The target is an EfeO-type cupredoxin-like domain-containing protein from an unclassified Nitrospira; the sequence shown may be one domain of it.

Target sequence: MRMLRALCAGLFLMQAGCGHGVAGSDAPPVREIRIADAVKPDPMFANLGEEIRWTNARSAPVRIGFLTMRLLDELSCEQGVKTLFGEVNDLITIPPGGSISLCFGRAGELKYNVWFEPQNPRGLISPTATVRIEARG

The binder is an 81-residue helical minibinder.

Starting design: SKEERLKIMMKKFKEILEKIRKGEVDYEALAELLDKMTLKEVIEAYKYHMKNASKLKEEDAERVKQILFTLFMIAEEKEAQ

Predicted starting complex, target first:
Amino acid sequence: MRMLRALCAGLFLMQAGCGHGVAGSDAPPVREIRIADAVKPDPMFANLGEEIRWTNARSAPVRIGFLTMRLLDELSCEQGVKTLFGEVNDLITIPPGGSISLCFGRAGELKYNVWFEPQNPRGLISPTATVRIEARG
Amino acid sequence: SKEERLKIMMKKFKEILEKIRKGEVDYEALAELLDKMTLKEVIEAYKYHMKNASKLKEEDAERVKQILFTLFMIAEEKEAQ
Repeated sequence: MRMLRALCAGLFLMQAGCGHGVAGSDAPPVREIRIADAVKPDPMFANLGEEIRWTNARSAPVRIGFLTMRLLDELSCEQGVKTLFGEVNDLITIPPGGSISLCFGRAGELKYNVWFEPQNPRGLISPTATVRIEARG
Repeated sequence: SKEERLKIMMKKFKEILEKIRKGEVDYEALAELLDKMTLKEVIEAYKYHMKNASKLKEEDAERVKQILFTLFMIAEEKEAQ
């Protein structure tokens, strides 16, 4: 009986399951959104699974607040996001020169705002911006 | 009591949010209310209204969330001071 080969077959199946995270030789494009005096581009167009990266080009921290909760329930990636209790927070601080990234597993329209002066109740807030996430086909 | 105070504060939030649904944002009332609330009270009101915002029409929920985010950030800053 080949117990070692059965273990290798099981390990192969687990490795095949982990193969989802193997970066292909052709990585999908990063959809970059720059936060400076405005949020650009707006709207942003992306496909499912593409990385959407918000970069804070300001010299002070900003906050980004996601208005569309149903998309945050199904993320395939997240970077630079601190979560309460291990969840993606829908209100995220981006330090000066920093960035955050999200990859969505569900198609839809993500709406959000950026607070340029988050401690000021009358501080500058971006117009509501949009990311349109389309199904792959 | 603290629970009665919280109920009063949540009622005041609800009144302000109802005006937001009608397209009226009273920033003076929001600022005044926030000055009287502890961080814990703001967090409780935030959680309550965020949960109920998911039950609103999308446009109404978006407006409500924008204000709730602002209030939460101000409360965090006050606590850090």

Everything here is computed: the structures are models, and any effect on binding is a prediction, not a measurement.

In its modelled pose, the starting design leaned on the target mainly through helix 4. Phe69 sat at the centre, against the target's Gly65, Phe66, Asp90, Leu91 and Trp115. Met73 lay beside it, on Arg63, Leu91, Trp115 and Pro118, while Phe72 touched Leu91 and Ile74 touched Pro121. Polar contacts surrounded this greasy core. Glu62 formed a salt bridge with Lys111 and Glu76 formed one with Arg63. Gln66 hydrogen-bonded to Asn113 and Thr128, Thr70 to Trp115, and Glu77 to Gln119. The Lys65 side chain hydrogen-bonded to the backbone of Leu67. From helix 2, Tyr27 rested on Arg122.

Each mutant below is compared with the running best, which at first is this design.

## Mutant 1: E28Y, M73W, I74P

This mutant was predicted to bind much worse, so the running best stayed as it was. Glu28, on helix 2, had no steady target contact, but Met73 and Ile74 were both part of the helix 4 surface. The model gave no reliable placement for the new side chains. Proline generally disrupts the middle of a helix, so I74P may have disturbed the surface that carries most of the contacts, though the three edits were not separated.

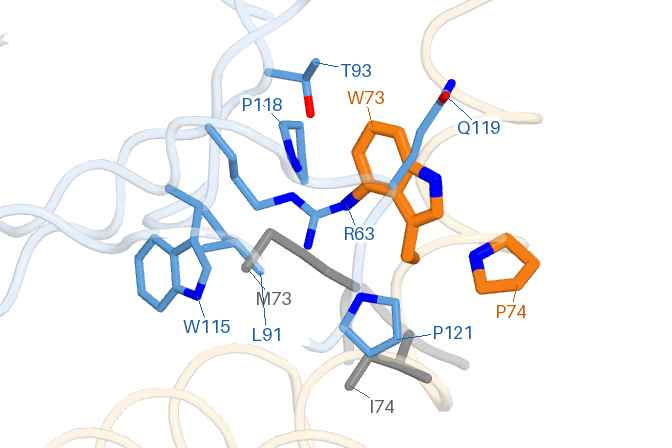
Close-up of M73W and I74P near the target's Arg63, Leu91, Trp115 and Pro121, with the old side chains gray, the new ones orange and the target's residues blue. Each close-up shows one of several predicted models, with close polar atoms joined by dashes; a bond that most other predictions lack is treated as absent in the text.

## Mutant 2: I74L, E76Q, E77L

The trio was expected to reduce affinity, and the running best was kept. All three positions lie near the end of helix 4, where Ile74 had touched Pro121, Glu76 had paired with Arg63, and Glu77 had hydrogen-bonded to Gln119. The mutant's own pose was too uncertain to read contacts from. A likely factor is charge: glutamine is neutral and cannot form a salt bridge with Arg63.

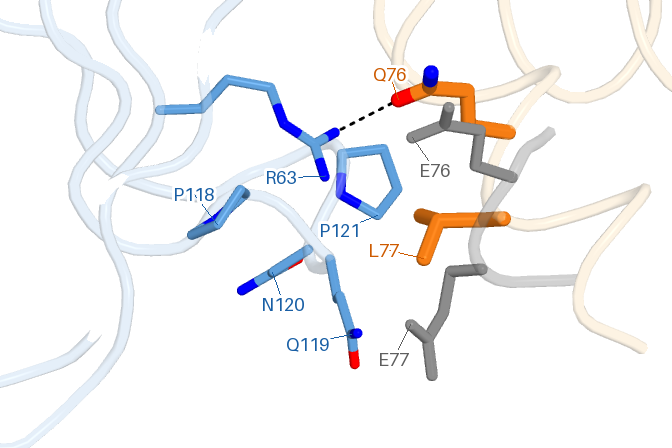
Close-up of E76Q and E77L near the target's Arg63, Gln119 and Pro121.

## Mutant 3: K40E, D60N, F72L

Predicted affinity was higher, and this mutant became the running best. Lys40 on helix 3 and Asp60 on helix 4 had no steady target contact before or after their edits. At position 72, phenylalanine had touched only Leu91, whereas leucine reached Leu84, Val88 and Leu91. Elsewhere, Glu62 gained a hydrogen bond to Thr128, but Thr70 lost its bond to Trp115. The smaller greasy side chain perhaps fitted this nonpolar patch better, but the edits came together and the credit stays shared.

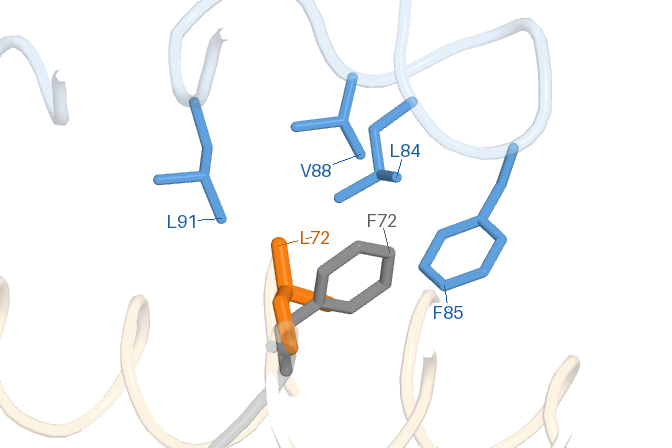
Close-up of F72L near the target's Leu84, Phe85, Val88 and Leu91.

## Mutant 4: I8E, E62K, Q66E, I74E

By the score this mutant was far inferior, and it was not carried forward. Ile8, on helix 1, had been clear of the target. Glu62 had held Lys111 and Thr128, Gln66 had held Asn113, and Ile74 had rested on Pro121. No dependable pose came back for the mutant. One probable problem is that E62K put a positive charge where a negative one had faced Lys111, inviting repulsion.

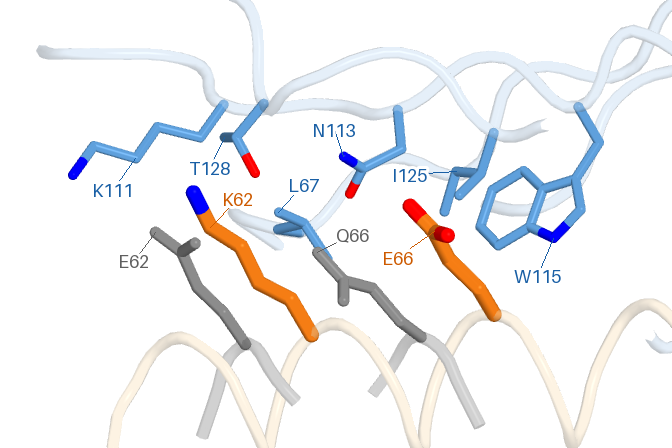
Close-up of Q66E and E62K, laid onto the earlier design's pose, near the target's Leu67, Lys111 and Asn113.

## Mutant 5: E62D, L72Q, E76L, E77Q

The combination was predicted to be very harmful, leaving the running best in place. Before the edits, Glu62 had paired with Lys111, Leu72 had sat among Leu84, Val88 and Leu91, and Glu76 had paired with Arg63. Glu77 had only a marginal contact with Gln119. The new contacts could not be modelled with confidence. L72Q placed a polar amide among greasy target residues, which may have contributed.

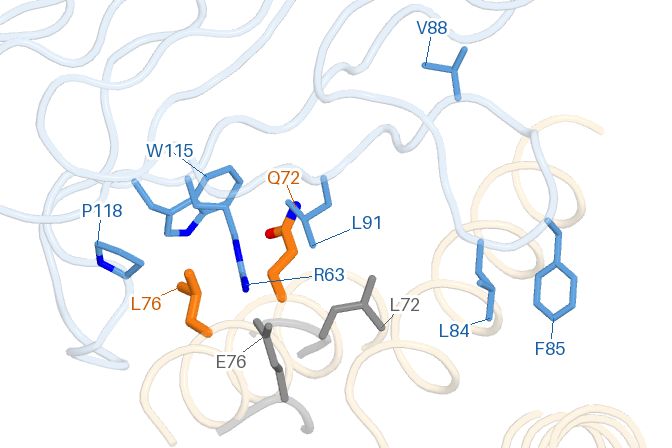
Close-up of L72Q and E76L near the target's Arg63, Leu84, Val88 and Leu91.

## Mutant 6: K65R, L72W, M73Y, E76K

Predicted affinity was much lower, and the running best did not change. The edits fell on four contacting residues of helix 4: Lys65 at Leu67, Leu72 in its greasy patch, Met73 against Arg63, Trp115 and Pro118, and Glu76 at Arg63. Again, the mutant's pose was not trustworthy. E76K swapped an attraction to Arg63 for a likely repulsion, although the larger side chains at 72 and 73 could also have mattered.

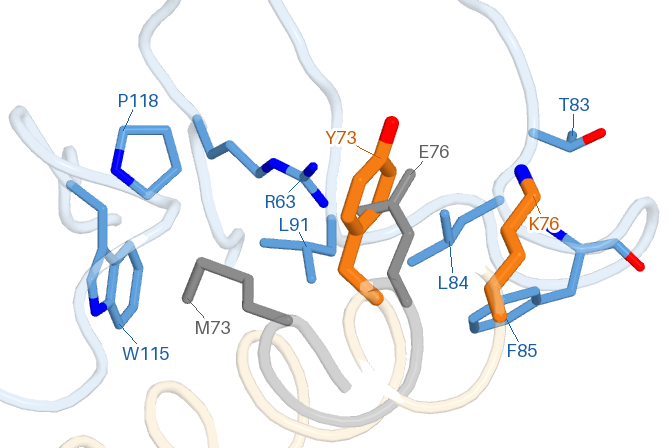
Close-up of M73Y and E76K, laid onto the earlier design's pose, near the target's Arg63, Phe85 and Trp115.

## Mutant 7: Y27F

This single edit on helix 2 was predicted to bind far better, and it was carried forward. Tyr27 had rested on Arg122, but Phe27 made no steady contact with the target at all. The gains appeared at Lys65, which formed a salt bridge with Asp90, touched Met69 and moved its hydrogen bond from the backbone of Leu67 to that of Phe66. Glu62 lost its bond to Thr128. The edit itself earns the credit, but the contacts do not explain why removing one hydroxyl should help so much.

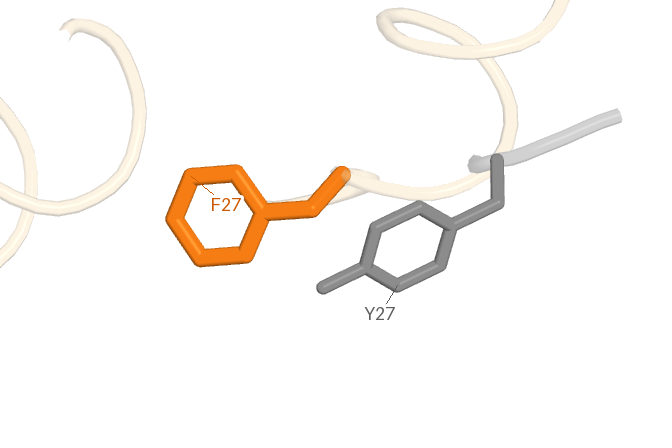
Close-up of Y27F, with the old binder laid onto the new pose and no target residue close enough to be drawn.

## Mutant 8: A31M, L72H, M73L

The set was expected to reduce affinity strongly, so the running best stood. Met31, on helix 2, gained contact with Pro121 and Arg122, and His72 touched Leu91 where Leu72 had only grazed Val88. Leu73 kept Arg63, Trp115 and Pro121 but lost Leu91. The whole pose shifted, and on helix 3 Leu39 and Ile43 came away from Phe85, as did Tyr46 from Val88. That loss of greasy contact may outweigh the gains, but which edit moved the binder is unknown.

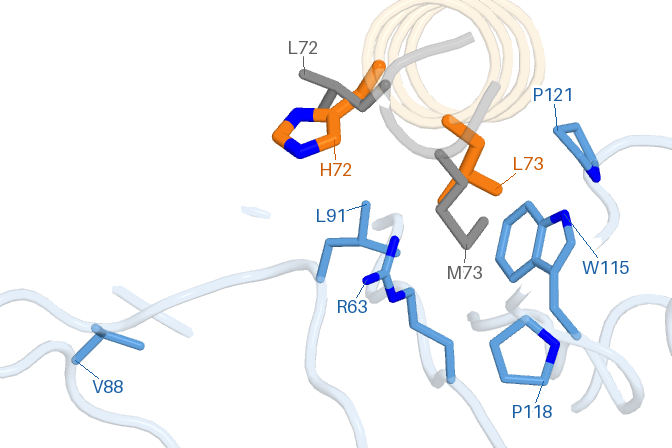
Close-up of M73L and L72H near the target's Arg63, Val88, Leu91 and Trp115.

## Mutant 9: H49F, E62M, R63K, L71H

These four edits were predicted to be helpful together, and the mutant became the running best. Phe49 on helix 3 and Lys63 on helix 4 had no steady target contact, and His71 only grazed Arg122. At position 62, the salt bridge with Lys111 was gone, but Met62 still lay against both Leu67 and Lys111. Gln66 also gained contact with Trp115. Methionine's long, greasy side chain can lie along the carbon chain of a lysine, which may have offset the lost charge pair. The gain cannot be assigned to any one edit.

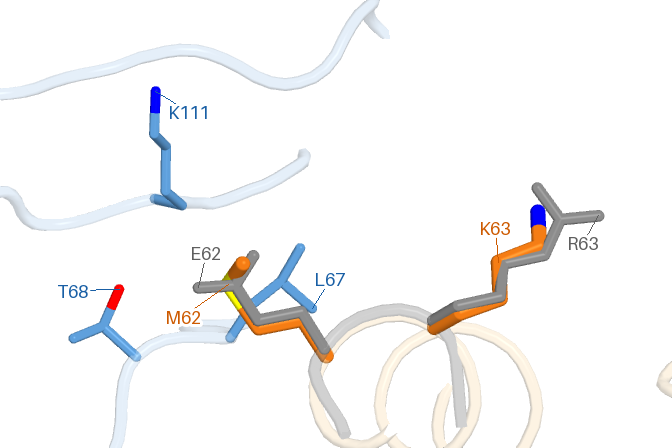
Close-up of E62M and R63K near the target's Leu67, Thr68 and Lys111.

## Mutant 10: D35E, Y46F, M62I, F69M

This mutant was inferior by the score and was set aside. Glu35, on helix 2, kept the salt bridge with Arg122 that Asp35 had made. Phe46, on helix 3, lost both the contact with Val88 and the hydrogen bond to Asp90. Ile62 kept Leu67 but not Lys111, and Met69 no longer reached Phe66 or Leu67. Phenylalanine lacks the hydroxyl that tyrosine can offer Asp90, a plausible part of the drop.

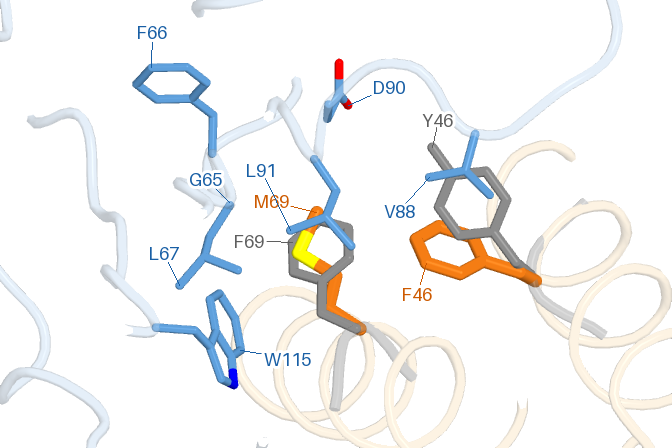
Close-up of F69M and Y46F near the target's Phe66, Val88, Asp90 and Trp115.

## Mutant 11: A53S, Q66N, T70S, E77D

Predicted affinity was lower, and the running best remained. Ser53, on helix 3, kept its contact with Met69. On helix 4, Asn66 held its hydrogen bond to Asn113 but lost Trp115, Ser70 kept its bond to Trp115 but lost Pro121, and Asp77 hardly reached Gln119. Asparagine and aspartate are each one carbon shorter than the residues they replaced, which may explain the thinner contacts.

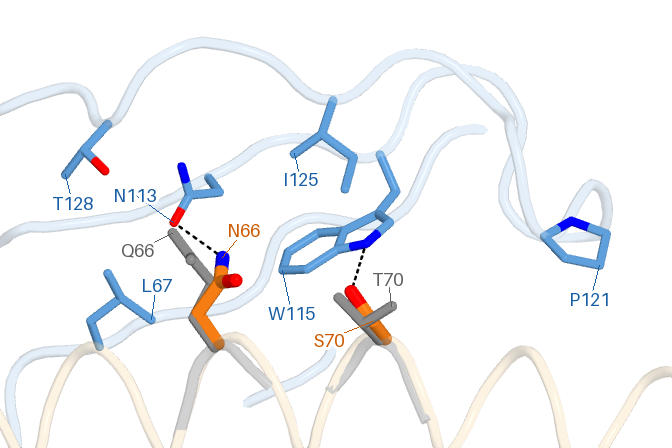
Close-up of Q66N and T70S near the target's Asn113, Trp115 and Pro121.

## Mutant 12: Q66L

On its own, this helix 4 edit was predicted to be harmless, with affinity about level, and it was not carried forward. Gln66 had hydrogen-bonded to Asn113 and rested on Trp115. Leu66 gave up the hydrogen bond but touched both residues, while Thr70 lost its bond to Trp115. Greasy contact seems able to stand in for the polar bond here.

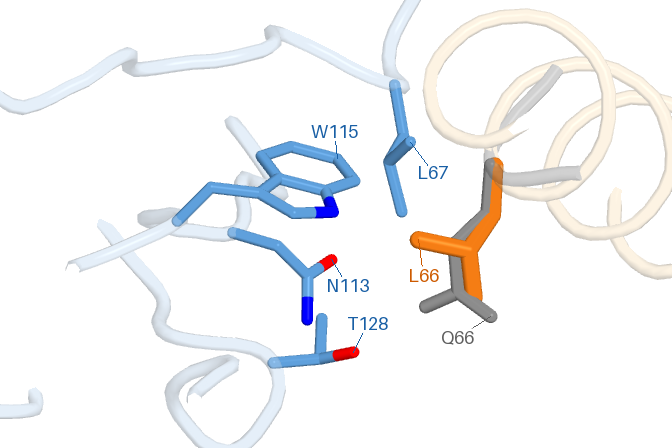
Close-up of Q66L near the target's Leu67, Asn113 and Trp115.

## Mutant 13: M62Q

Predicted affinity hardly moved, and the running best was retained. Met62 and Gln62 both lay against Leu67 and Lys111. The two side chains are similar in length, which may be why this spot on helix 4 tolerated either one.

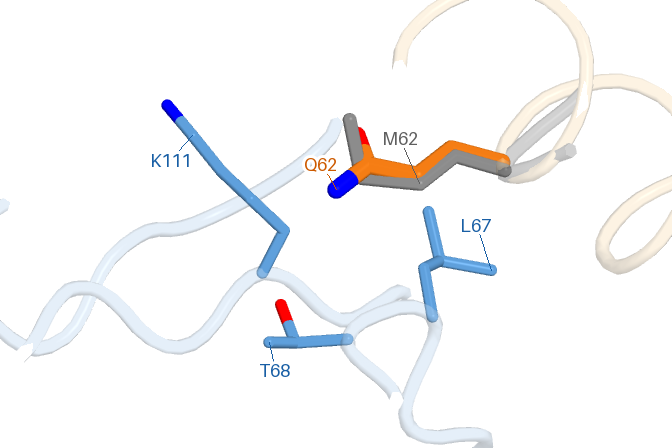
Close-up of M62Q near the target's Leu67, Thr68 and Lys111.

## Mutant 14: M50V, M62I, F69L, T70A

The four edits together were predicted to bind worse, and none was kept. Val50, on helix 3, still touched Met69, and Ile62 held Leu67 but not Lys111. Ala70 lost the hydrogen bond to Trp115. The widest loss was at position 69, where phenylalanine had spanned six target residues and leucine kept only Gly65. Leucine is smaller and has no aromatic ring, so it probably fills this site less well.

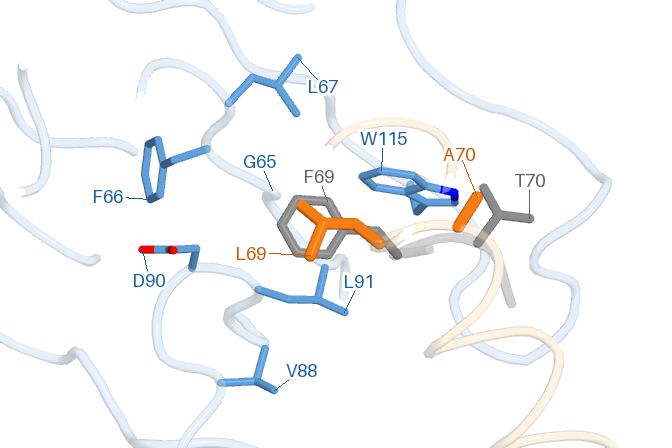
Close-up of F69L and T70A near the target's Gly65, Phe66, Leu91 and Trp115.

## Mutant 15: Y46R, H71Y, I74F, E76W

This group was expected to reduce affinity, so the running best was unchanged. Arg46 kept Val88 and replaced the hydrogen bond to Asp90 with a salt bridge. Tyr71 lost the faint contact with Arg122, and Phe74 kept Pro121 but not Arg122. Trp76 touched Leu84 and Phe85 but, being uncharged, could not keep the salt bridge with Arg63. Glu77 took up that pairing, evidently without rescuing the prediction.

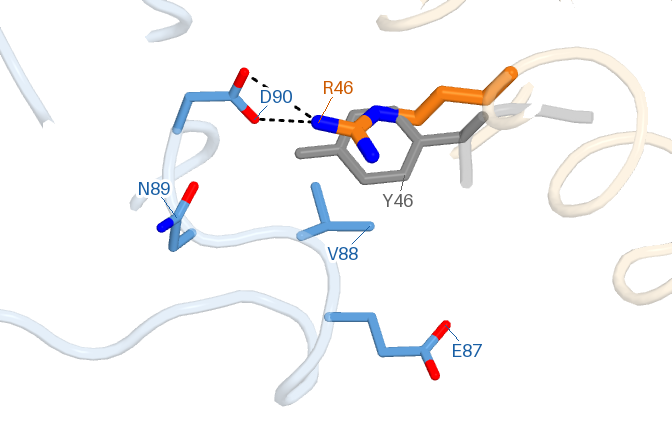
Close-up of Y46R near the target's Glu87, Val88 and Asp90.

## Mutant 16: Y46F, F69Q, M73Q

The last mutant was predicted to bind much worse and was dropped. Phe69 and Met73 had formed the greasy centre of helix 4, both touching Leu91 and Trp115, and Tyr46 had bonded to Asp90 from helix 3. The mutant had no pose worth interpreting. Two polar amides in a largely nonpolar site are a reasonable suspect.

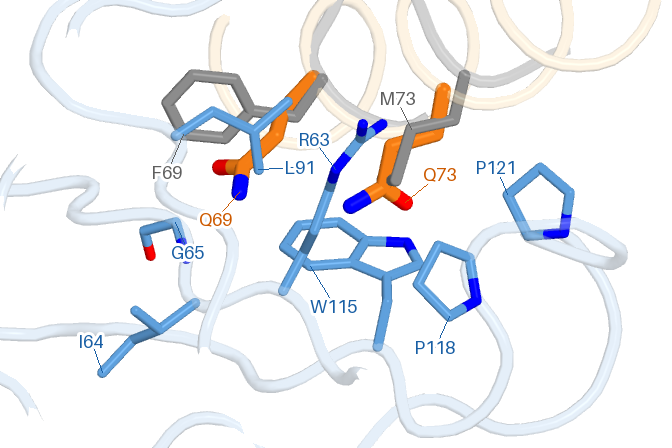
Close-up of F69Q and M73Q, laid onto the earlier design's pose, near the target's Arg63, Leu91, Trp115 and Pro118.

## Where the design ended

The overall best was mutant 9, which also carries the edits of mutants 3 and 7. It was far superior to the starting design by the score, and its modelled pose was confident.

Final design: SKEERLKIMMKKFKEILEKIRKGEVDFEALAELLDKMTLEEVIEAYKYFMKNASKLKEENAMKVKQILFTHLMIAEEKEAQ

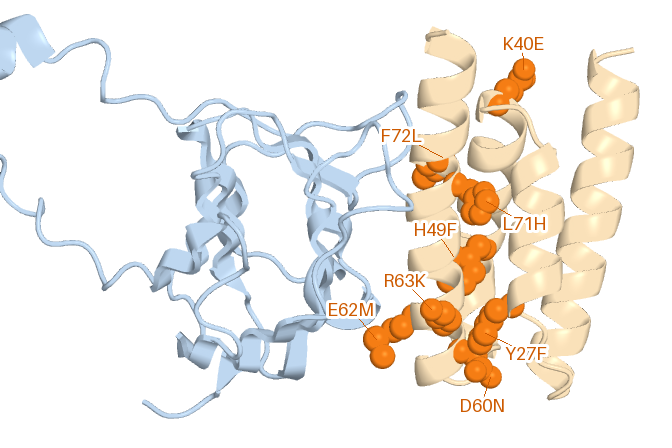
The whole final complex, with the target pale blue, the binder pale orange and the side chains that differ from the start shown as orange spheres.

## What this target wants from a binder

The predictions favor a greasy centre on helix 4 with well-placed charges around it. Position 69 appears to want phenylalanine, to cover Gly65, Phe66, Leu91 and Trp115; methionine, leucine and glutamine there all came in losing mutants. Position 73 favors methionine, since tryptophan, tyrosine, leucine and glutamine fared no better. Isoleucine is the safe choice at 74, by Pro121, and leucine at 72, near Phe85 and Val88. These replacements were always tested in company, so the evidence for each position is suggestive only.

Around that centre, charge should complement the target. Glutamate at 76 suits Arg63, and every replacement came in a losing mutant. Lysine at 65 can pair with Asp90, and aspartate at 35 with Arg122. On helix 3, tyrosine at 46 serves both Val88 and Asp90; neither phenylalanine nor arginine appeared in a mutant that did better.

Some positions are more forgiving. At 66, glutamine and leucine were predicted to be equivalent, as were methionine and glutamine at 62. Phenylalanine at 27 has the clearest support, because it was tested alone, although its benefit remains unexplained.

The things to avoid are a lysine facing Lys111 or Arg63, polar amides in the greasy centre, and proline within helix 4. Each of these warnings rests on combined edits, so they are cautions, not settled rules.